Scientist: The target is the Nitrosopumilus output domain-containing protein: MRDLLKQYQCGELGYGDDRIKKALVTVTIEKILLDMGKTVYDKVIEKLNKNYNCYLTDCYENPEYLSKLLNELFGNASRSITKSIAEHLTEFETKESISRFVKVINH

The starting nanobody, numbered sequentially: QVQLVESGGGLVQAGDSLRLSCAASGRTSSILAMGWFRQAPGKERERVASILLYLGDADYADSVKGRFTISRDNAKRTLYLQMNTLKPEDTAVYYCAARTLYREAYWGQGTQVTVSS

Here is the predicted structure of the unmutated complex.
């Protein structure tokens, strides 16, 4: 698999590979948190803003913020959350930036 | 399952403006990107504009850059295309499209835009 853009007609969207990867990671995090519940999602968003002055989209470049926050909020249960995020990103781990993101959140 | 429904097309004169809307429903939380495509009779479908959700990055075909603006509302269920300074060559059926996390692409049924000289 060469590129997500090429596989799903990504040339029709006009975006470079890195922007697609950032969007993919961001939407994946959001989906997993919302699947757990809106209250969980809202708390994570609030903590990202208060602790790190950042938004969900900033977790792509700062995966340690997400991992620290999830551990603070959920303790041992944070592992199931970060594992679920990683599972949705498995086929993209040939890309170094996604592999690094997954490695950091599962540290 | 994502359903996309376009509206706002019509007959206008060259130089006029028009705003297209695309209402998205169903499993919309999985949408990664959305866009507008158009197809004139006898031509291949071409990308007009696209936007990455949450990042907000917009990209435009050269033929519409500076005249068209893609956007979406705060509720994240409606995509817009503001079309200014319309030309006869903008005449086409305009389609809304969405791409999901699951490598799925969804298309609306289209809305006709006709620009008379």
């Amino acid at each position: 698999m060469r590129d997500l853009l090429k596989q799903y007609q990504c040339g029709e969207l006009g975006y470079g590979d890195d922007r697609i990867k950032k969007a993919l990671v961001t939407v994946t995090i959001e989906k997993i948190l919302l699947d757990m519940g809106k209250t969980v999602y809202d708390k994570v968003i609030e903590k990202l803003n208060k602790n790190y002055n950042c938004y969900l989209t900033d977790c792509y470049e700062n995966p340690e913020y997400l991992s620290k926050l999830l551990n603070e909020l959920f303790g041992n249960a944070s592992r199931s959350i970060t594992k679920s995020i990683a599972e949705h990103l498995t086929e993209f781990e040939t890309k170094e930036s996604i592999s690094r993101f997954v490695k950091v959140i599962n540290h | 399952q994502v359903q996309l429904v376009e509206s706002g097309g019509g007959l206008v004169q060259a130089g006029d403006s028009l705003r297209l809307s695309c209402a998205a429903s169903g499993r919309t939380s999985s949408i990664l990107a959305m866009g507008w495509f158009r197809q004139a009779p006898g031509k291949e479908r071409e990308r007009v504009a696209s936007i990455l959700l949450y990042l907000g990055d917009a990209d435009y075909a050269d033929s519409v850059k500076g005249r068209f603006t893609i956007s979406r509302d705060n509720a994240k269920r409606t995509l817009y295309l503001q079309m200014n300074t319309l030309k006869p060559e903008d005449t086409a059926v305009y389609y809304c499209a969405a791409r999901t996390l699951y490598r799925e692409a969804y298309w609306g049924q289209g809305t006709q835009v006709t620009v008379s000289s």

Colleague: All structures and outcomes here are computed, with no binding measurements behind them.

Scientist: What does Leu52→Phe do in the binder's CDR2?

Colleague: Leu52 lies against target Tyr15 and Arg19, with a backbone hydrogen bond to Tyr15. The replacement is predicted to destabilize the complex. No reliable pose emerges, perhaps because the ring lacks room.

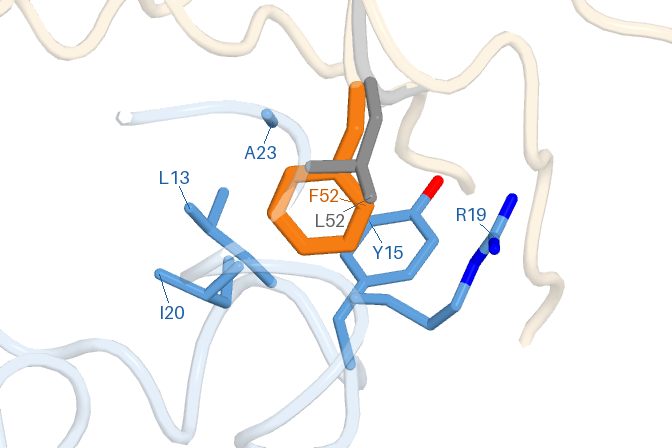
Leu52→Phe overlaid on the earlier pose near Tyr15 and Arg19, with old side chains gray, new ones orange and target residues blue. In every panel, a dashed line is a polar contact in that particular model; the discussion ignores those that don't recur across predictions.

Scientist: And Ser50→Phe with Asp57→Thr?

Colleague: Both CDR2 residues hydrogen-bond to target Tyr15, and Asp57 forms a salt bridge with target Arg19. This variant underperforms in silico. Its placement is uncertain; added bulk or lost charge could be responsible.

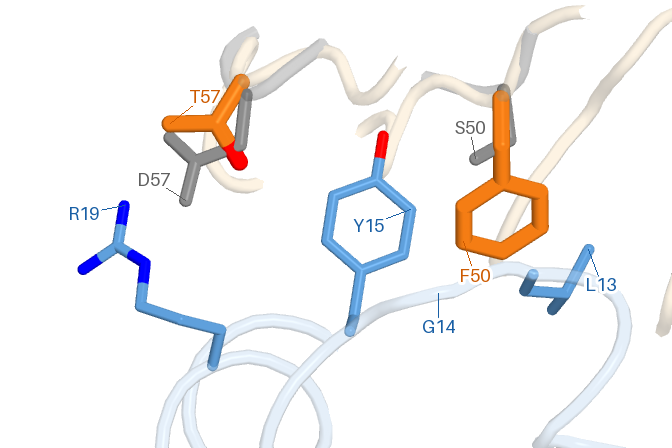
Ser50→Phe and Asp57→Thr overlaid on the earlier pose near Tyr15 and Arg19.

Scientist: What about Leu101→Val in CDR3?

Colleague: Leu101 touches target Val27. Valine is predicted to boost binding, making this the incumbent. The pose shifts: Val101 meets target Leu24 and Phe92, binder Tyr102 also reaches Phe92, and binder Arg103 pairs with target Glu93. The shorter side chain may let the loop settle against that hydrophobic patch.

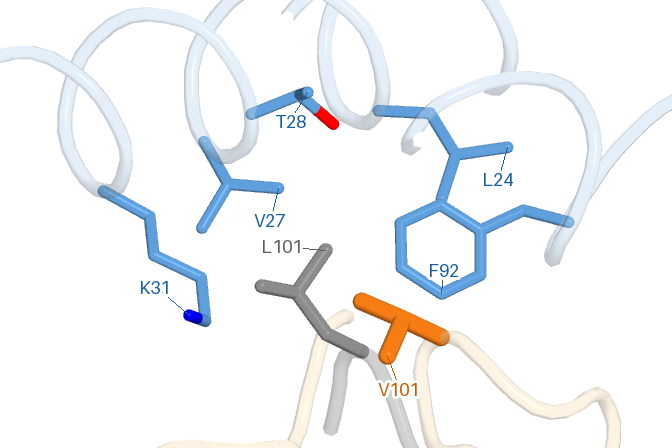
Leu101→Val with target Leu24, Val27 and Phe92.

Scientist: Suppose we add Leu52→Ile and Ala105→Lys?

Colleague: Leu52 still adjoins target Tyr15 and Arg19, while CDR3's Ala105 grazes target Leu5 and Tyr8. The pair is expected to hurt. Ile52 keeps both neighbors but loses the backbone hydrogen bond, and Lys105 bridges to target Glu12. Neither replacement can be blamed individually.

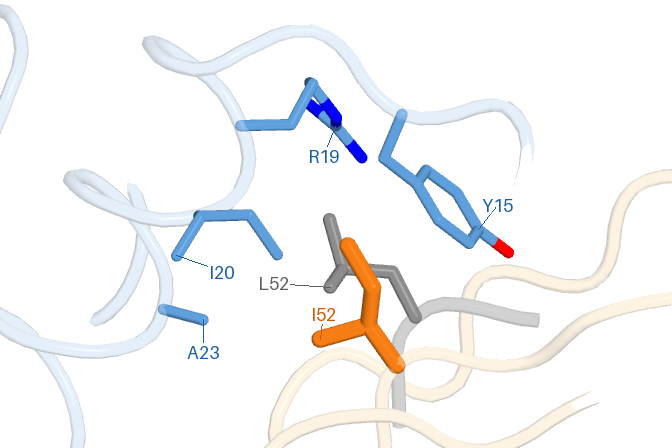
Leu52→Ile with target Tyr15 and Arg19.

Scientist: How does Leu52→Tyr fare?

Colleague: It replaces the same leucine beside target Tyr15 and Arg19, and is expected to make a far weaker binder. As with phenylalanine, no dependable pose is found, suggesting that aromatic rings fit poorly here.

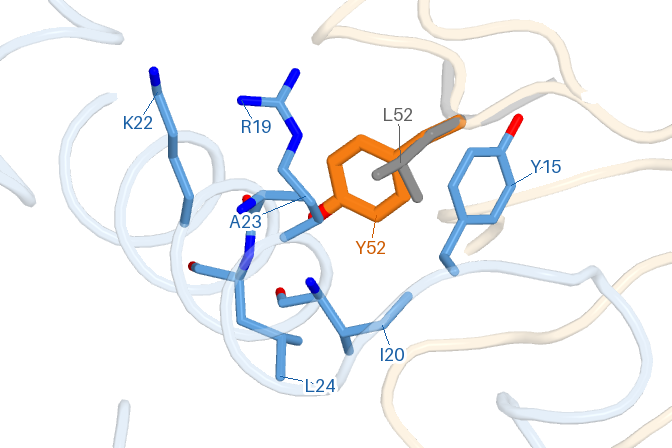
Leu52→Tyr overlaid on the earlier pose near Tyr15, Arg19 and Ala23.

Scientist: What about Tyr54→Ala with Asp57→Glu?

Colleague: In CDR2, Tyr54 rests against target Val27 and Glu30, while Asp57 engages target Tyr15 and Arg19. Together the replacements are predicted to stabilize the complex, and both carry forward. Ala54 touches target Thr26; Glu57 retains the salt bridge and backbone hydrogen bond. The ring seems dispensable, though either change could supply the gain.

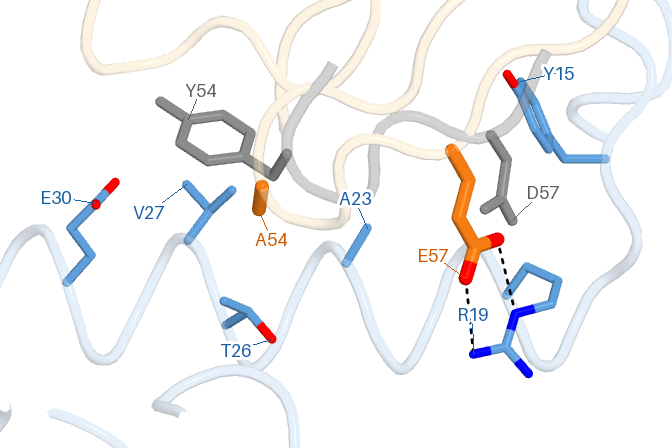
Tyr54→Ala and Asp57→Glu with target Tyr15, Arg19 and Thr26.

Scientist: And Arg99→Leu with Ala105→Lys, in CDR3?

Colleague: Arg99 only brushes target Cys10 and Leu13, and Ala105 now has no lasting contact. The variant outperforms the incumbent in silico and succeeds it. Leu99 nestles against target Leu13, Lys105 meets target Gln9, and binder Leu32 reaches target Ile20. Leucine plausibly suits that greasy surface better than arginine, but its contribution isn't isolated.

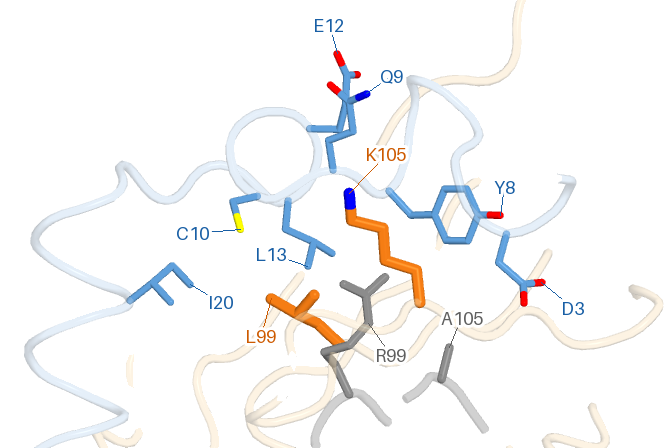
Arg99→Leu and Ala105→Lys with target Gln9, Cys10 and Leu13.

Scientist: What happens with Glu57→Asp and Arg103→Val?

Colleague: Glu57 pairs with target Arg19, and CDR3's Arg103 with target Asp17 and Glu93. This combination is predicted to diminish binding. Asp57 keeps its bridge, while Val103 meets target Leu4, Tyr8 and Phe92 in a shifted pose. Those hydrophobic contacts may not repay the arginine's lost salt bridges.

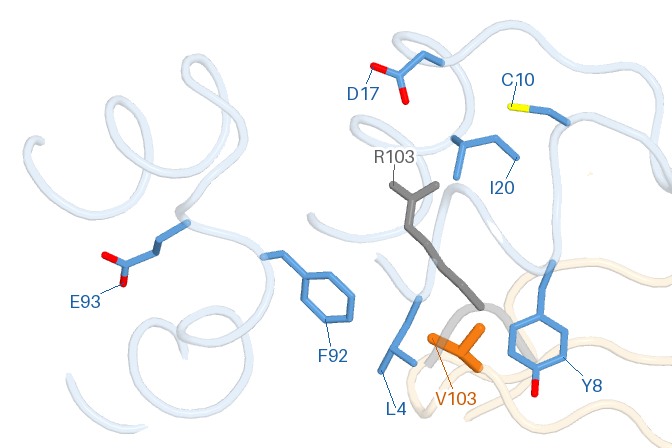
Arg103→Val with target Tyr8, Asp17, Phe92 and Glu93.

Scientist: And Leu52→Ile alone?

Colleague: Leu52 now contacts target Tyr15, Arg19 and Ala23, keeping its backbone hydrogen bond. Isoleucine is expected to help, and joins the incumbent. It touches Tyr15 and Arg19 without that bond, while binder Asp59 gains a hydrogen bond to Tyr15 and a salt bridge with Arg19. Its branching may reseat CDR2. Given the earlier pairing with Lys105, the benefit apparently depends on the surrounding sequence.

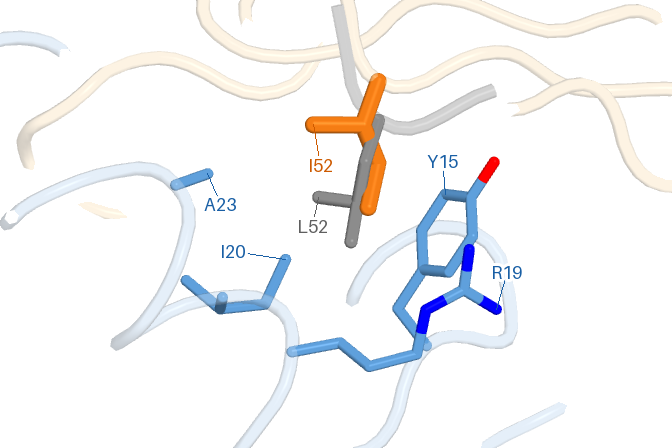
Leu52→Ile with target Tyr15, Arg19 and Ala23.

Scientist: How about Ala33→Pro in CDR1 and Ala98→Pro in CDR3?

Colleague: Both alanines skim target Leu13, and Ala33 also skims Tyr15. The prolines are predicted to destabilize the complex severely. No trustworthy pose results. Proline restricts the backbone and removes its amide hydrogen, possibly distorting the loop bases.

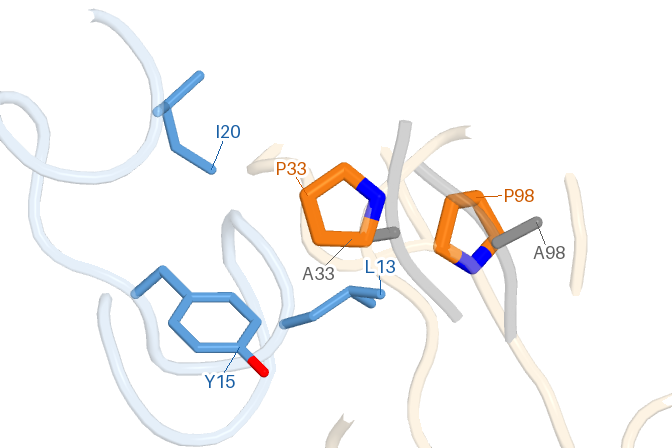
Ala33→Pro and Ala98→Pro overlaid on the earlier pose near Leu13 and Tyr15.

Scientist: What of Val101→Ile with Tyr102→Lys?

Colleague: Both CDR3 residues touch target Phe92, and Val101 also touches Leu24. A weaker binder is expected. The new side chains keep the same partners, so the contacts don't explain the decline.

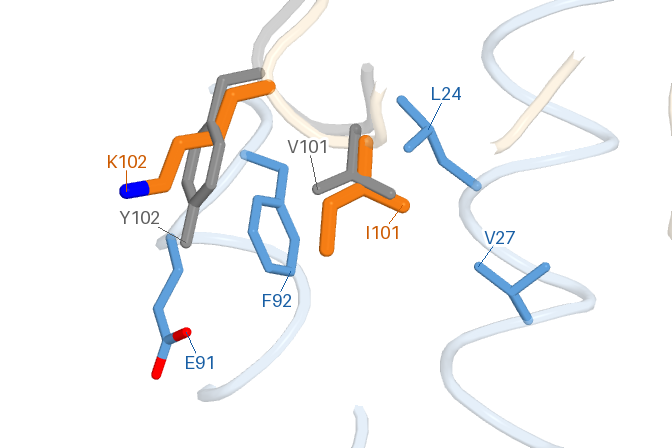
Val101→Ile and Tyr102→Lys with target Leu24 and Phe92.

Scientist: And Leu99→Tyr?

Colleague: Leu99 sits among target Glu12, Leu13 and Ile20. Tyrosine underperforms by a wide margin in silico. It hydrogen-bonds to Glu12 and reaches target Gln9 and Cys10, but leaves Ile20, while binder Asp59 loses its bonds to target Tyr15 and Arg19. The ring may disturb the wider fit.

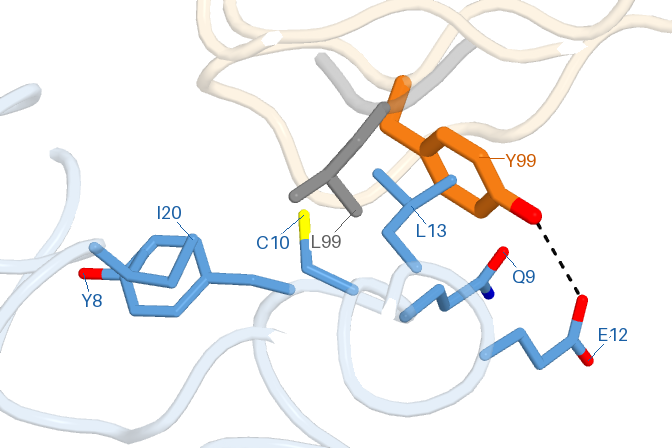
Leu99→Tyr with target Gln9, Glu12, Leu13 and Ile20.

Scientist: What about Leu99→Ile?

Colleague: Again the starting point is leucine against target Glu12, Leu13 and Ile20. Its isomer is predicted to diminish binding. Ile99 keeps the first two but misses Ile20, suggesting that shape matters as well as hydrophobicity.

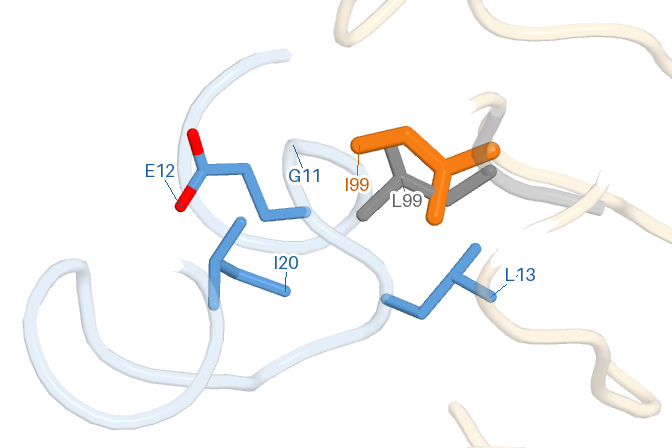
Leu99→Ile with target Glu12, Leu13 and Ile20.

Scientist: And Ser30→Thr in CDR1?

Colleague: Ser30 makes no persistent contact with the target. Predicted binding is essentially unchanged, so the incumbent stays. Thr30 is likewise uninvolved, which probably explains the tolerance, although binder Lys105 gains a hydrogen bond to target Gly11's backbone.

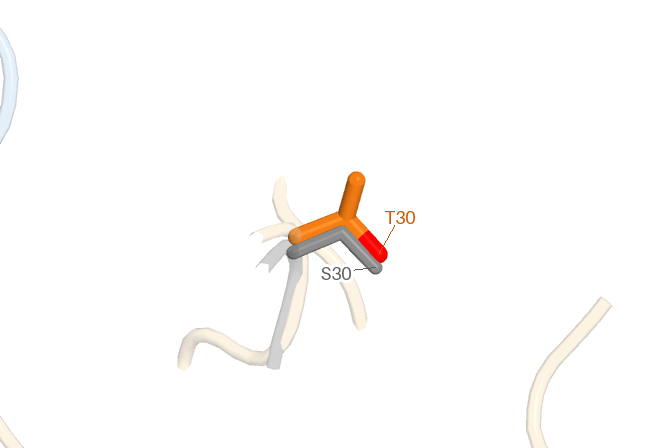
Ser30→Thr, with no target residue near enough to draw.

Scientist: How do Leu99→Trp and Tyr102→Phe fare?

Colleague: Leu99 contacts target Glu12, Leu13 and Ile20; Tyr102 leans on target Phe92. The pair is expected to hurt greatly. Phe102 keeps its partner, but Trp99 retains only Leu13. The pose moves, breaking the salt bridges from binder Asp59 to target Arg19 and binder Arg103 to target Asp17. The tyrosine result makes bulk at position 99 the likelier cause.

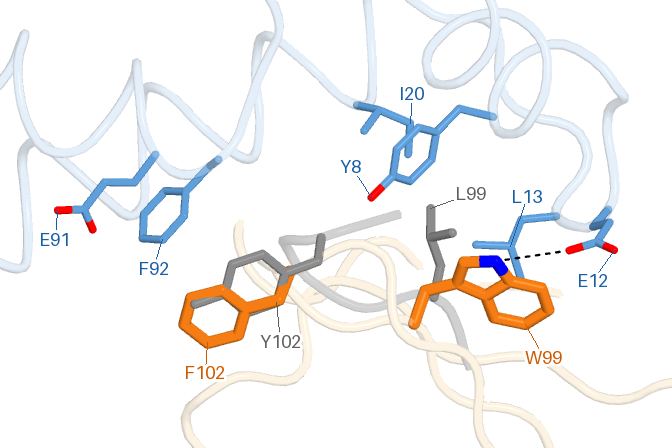
Leu99→Trp and Tyr102→Phe with target Leu13, Ile20 and Phe92.

Scientist: And Tyr102→Arg with Lys105→Leu?

Colleague: Tyr102 touches target Phe92, while Lys105 just grazes target Gly11. In silico, this variant underperforms. Arg102 stays beside Phe92 and Leu105 meets target Gln9, Glu12 and Leu13, but binder Asp59 releases target Tyr15 and Arg19. The added packing may come at that network's expense.

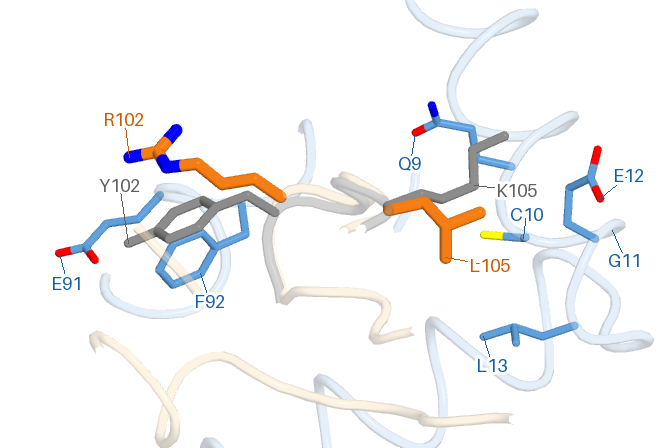
Tyr102→Arg and Lys105→Leu with target Gln9, Glu12, Leu13 and Phe92.

Scientist: Which design comes out best?

Colleague: The one carrying Leu52→Ile, Tyr54→Ala, Asp57→Glu, Arg99→Leu, Leu101→Val and Ala105→Lys. It is expected to be a far stronger binder than the start, and its interface is confidently modelled.

Its sequence: QVQLVESGGGLVQAGDSLRLSCAASGRTSSILAMGWFRQAPGKERERVASIILALGEADYADSVKGRFTISRDNAKRTLYLQMNTLKPEDTAVYYCAALTVYREKYWGQGTQVTVSS

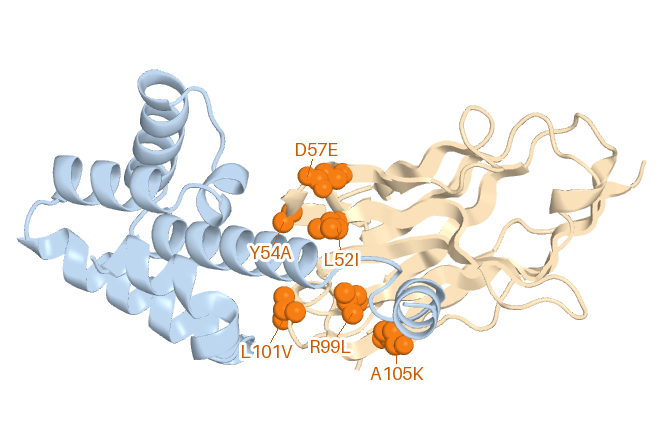
The final complex, with the target pale blue, the binder pale orange and changed side chains as orange spheres.

Scientist: So what does this target want from a binder?

Colleague: Around target Tyr15 and Arg19, the predictions favor aliphatic Ile52, hydrogen-bonding Ser50, and acidic Glu57 and Asp59. In CDR3 they favor Leu99 against target Leu13 and Ile20, compact Val101 against target Leu24 and Phe92, Tyr102 beside Phe92, and positive Arg103 among target Glu12, Asp17 and Glu93. Binder Leu32 and Leu55 add hydrophobic contact around target Ala23.

They disfavor aromatic rings at binder positions 52 and 99, and the paired prolines at 33 and 98. Variants that put a positive charge at 102 or remove Arg103 also fare worse, though each includes another replacement. Overall, the predictions favor modestly sized hydrophobic side chains that leave the surrounding salt bridges intact.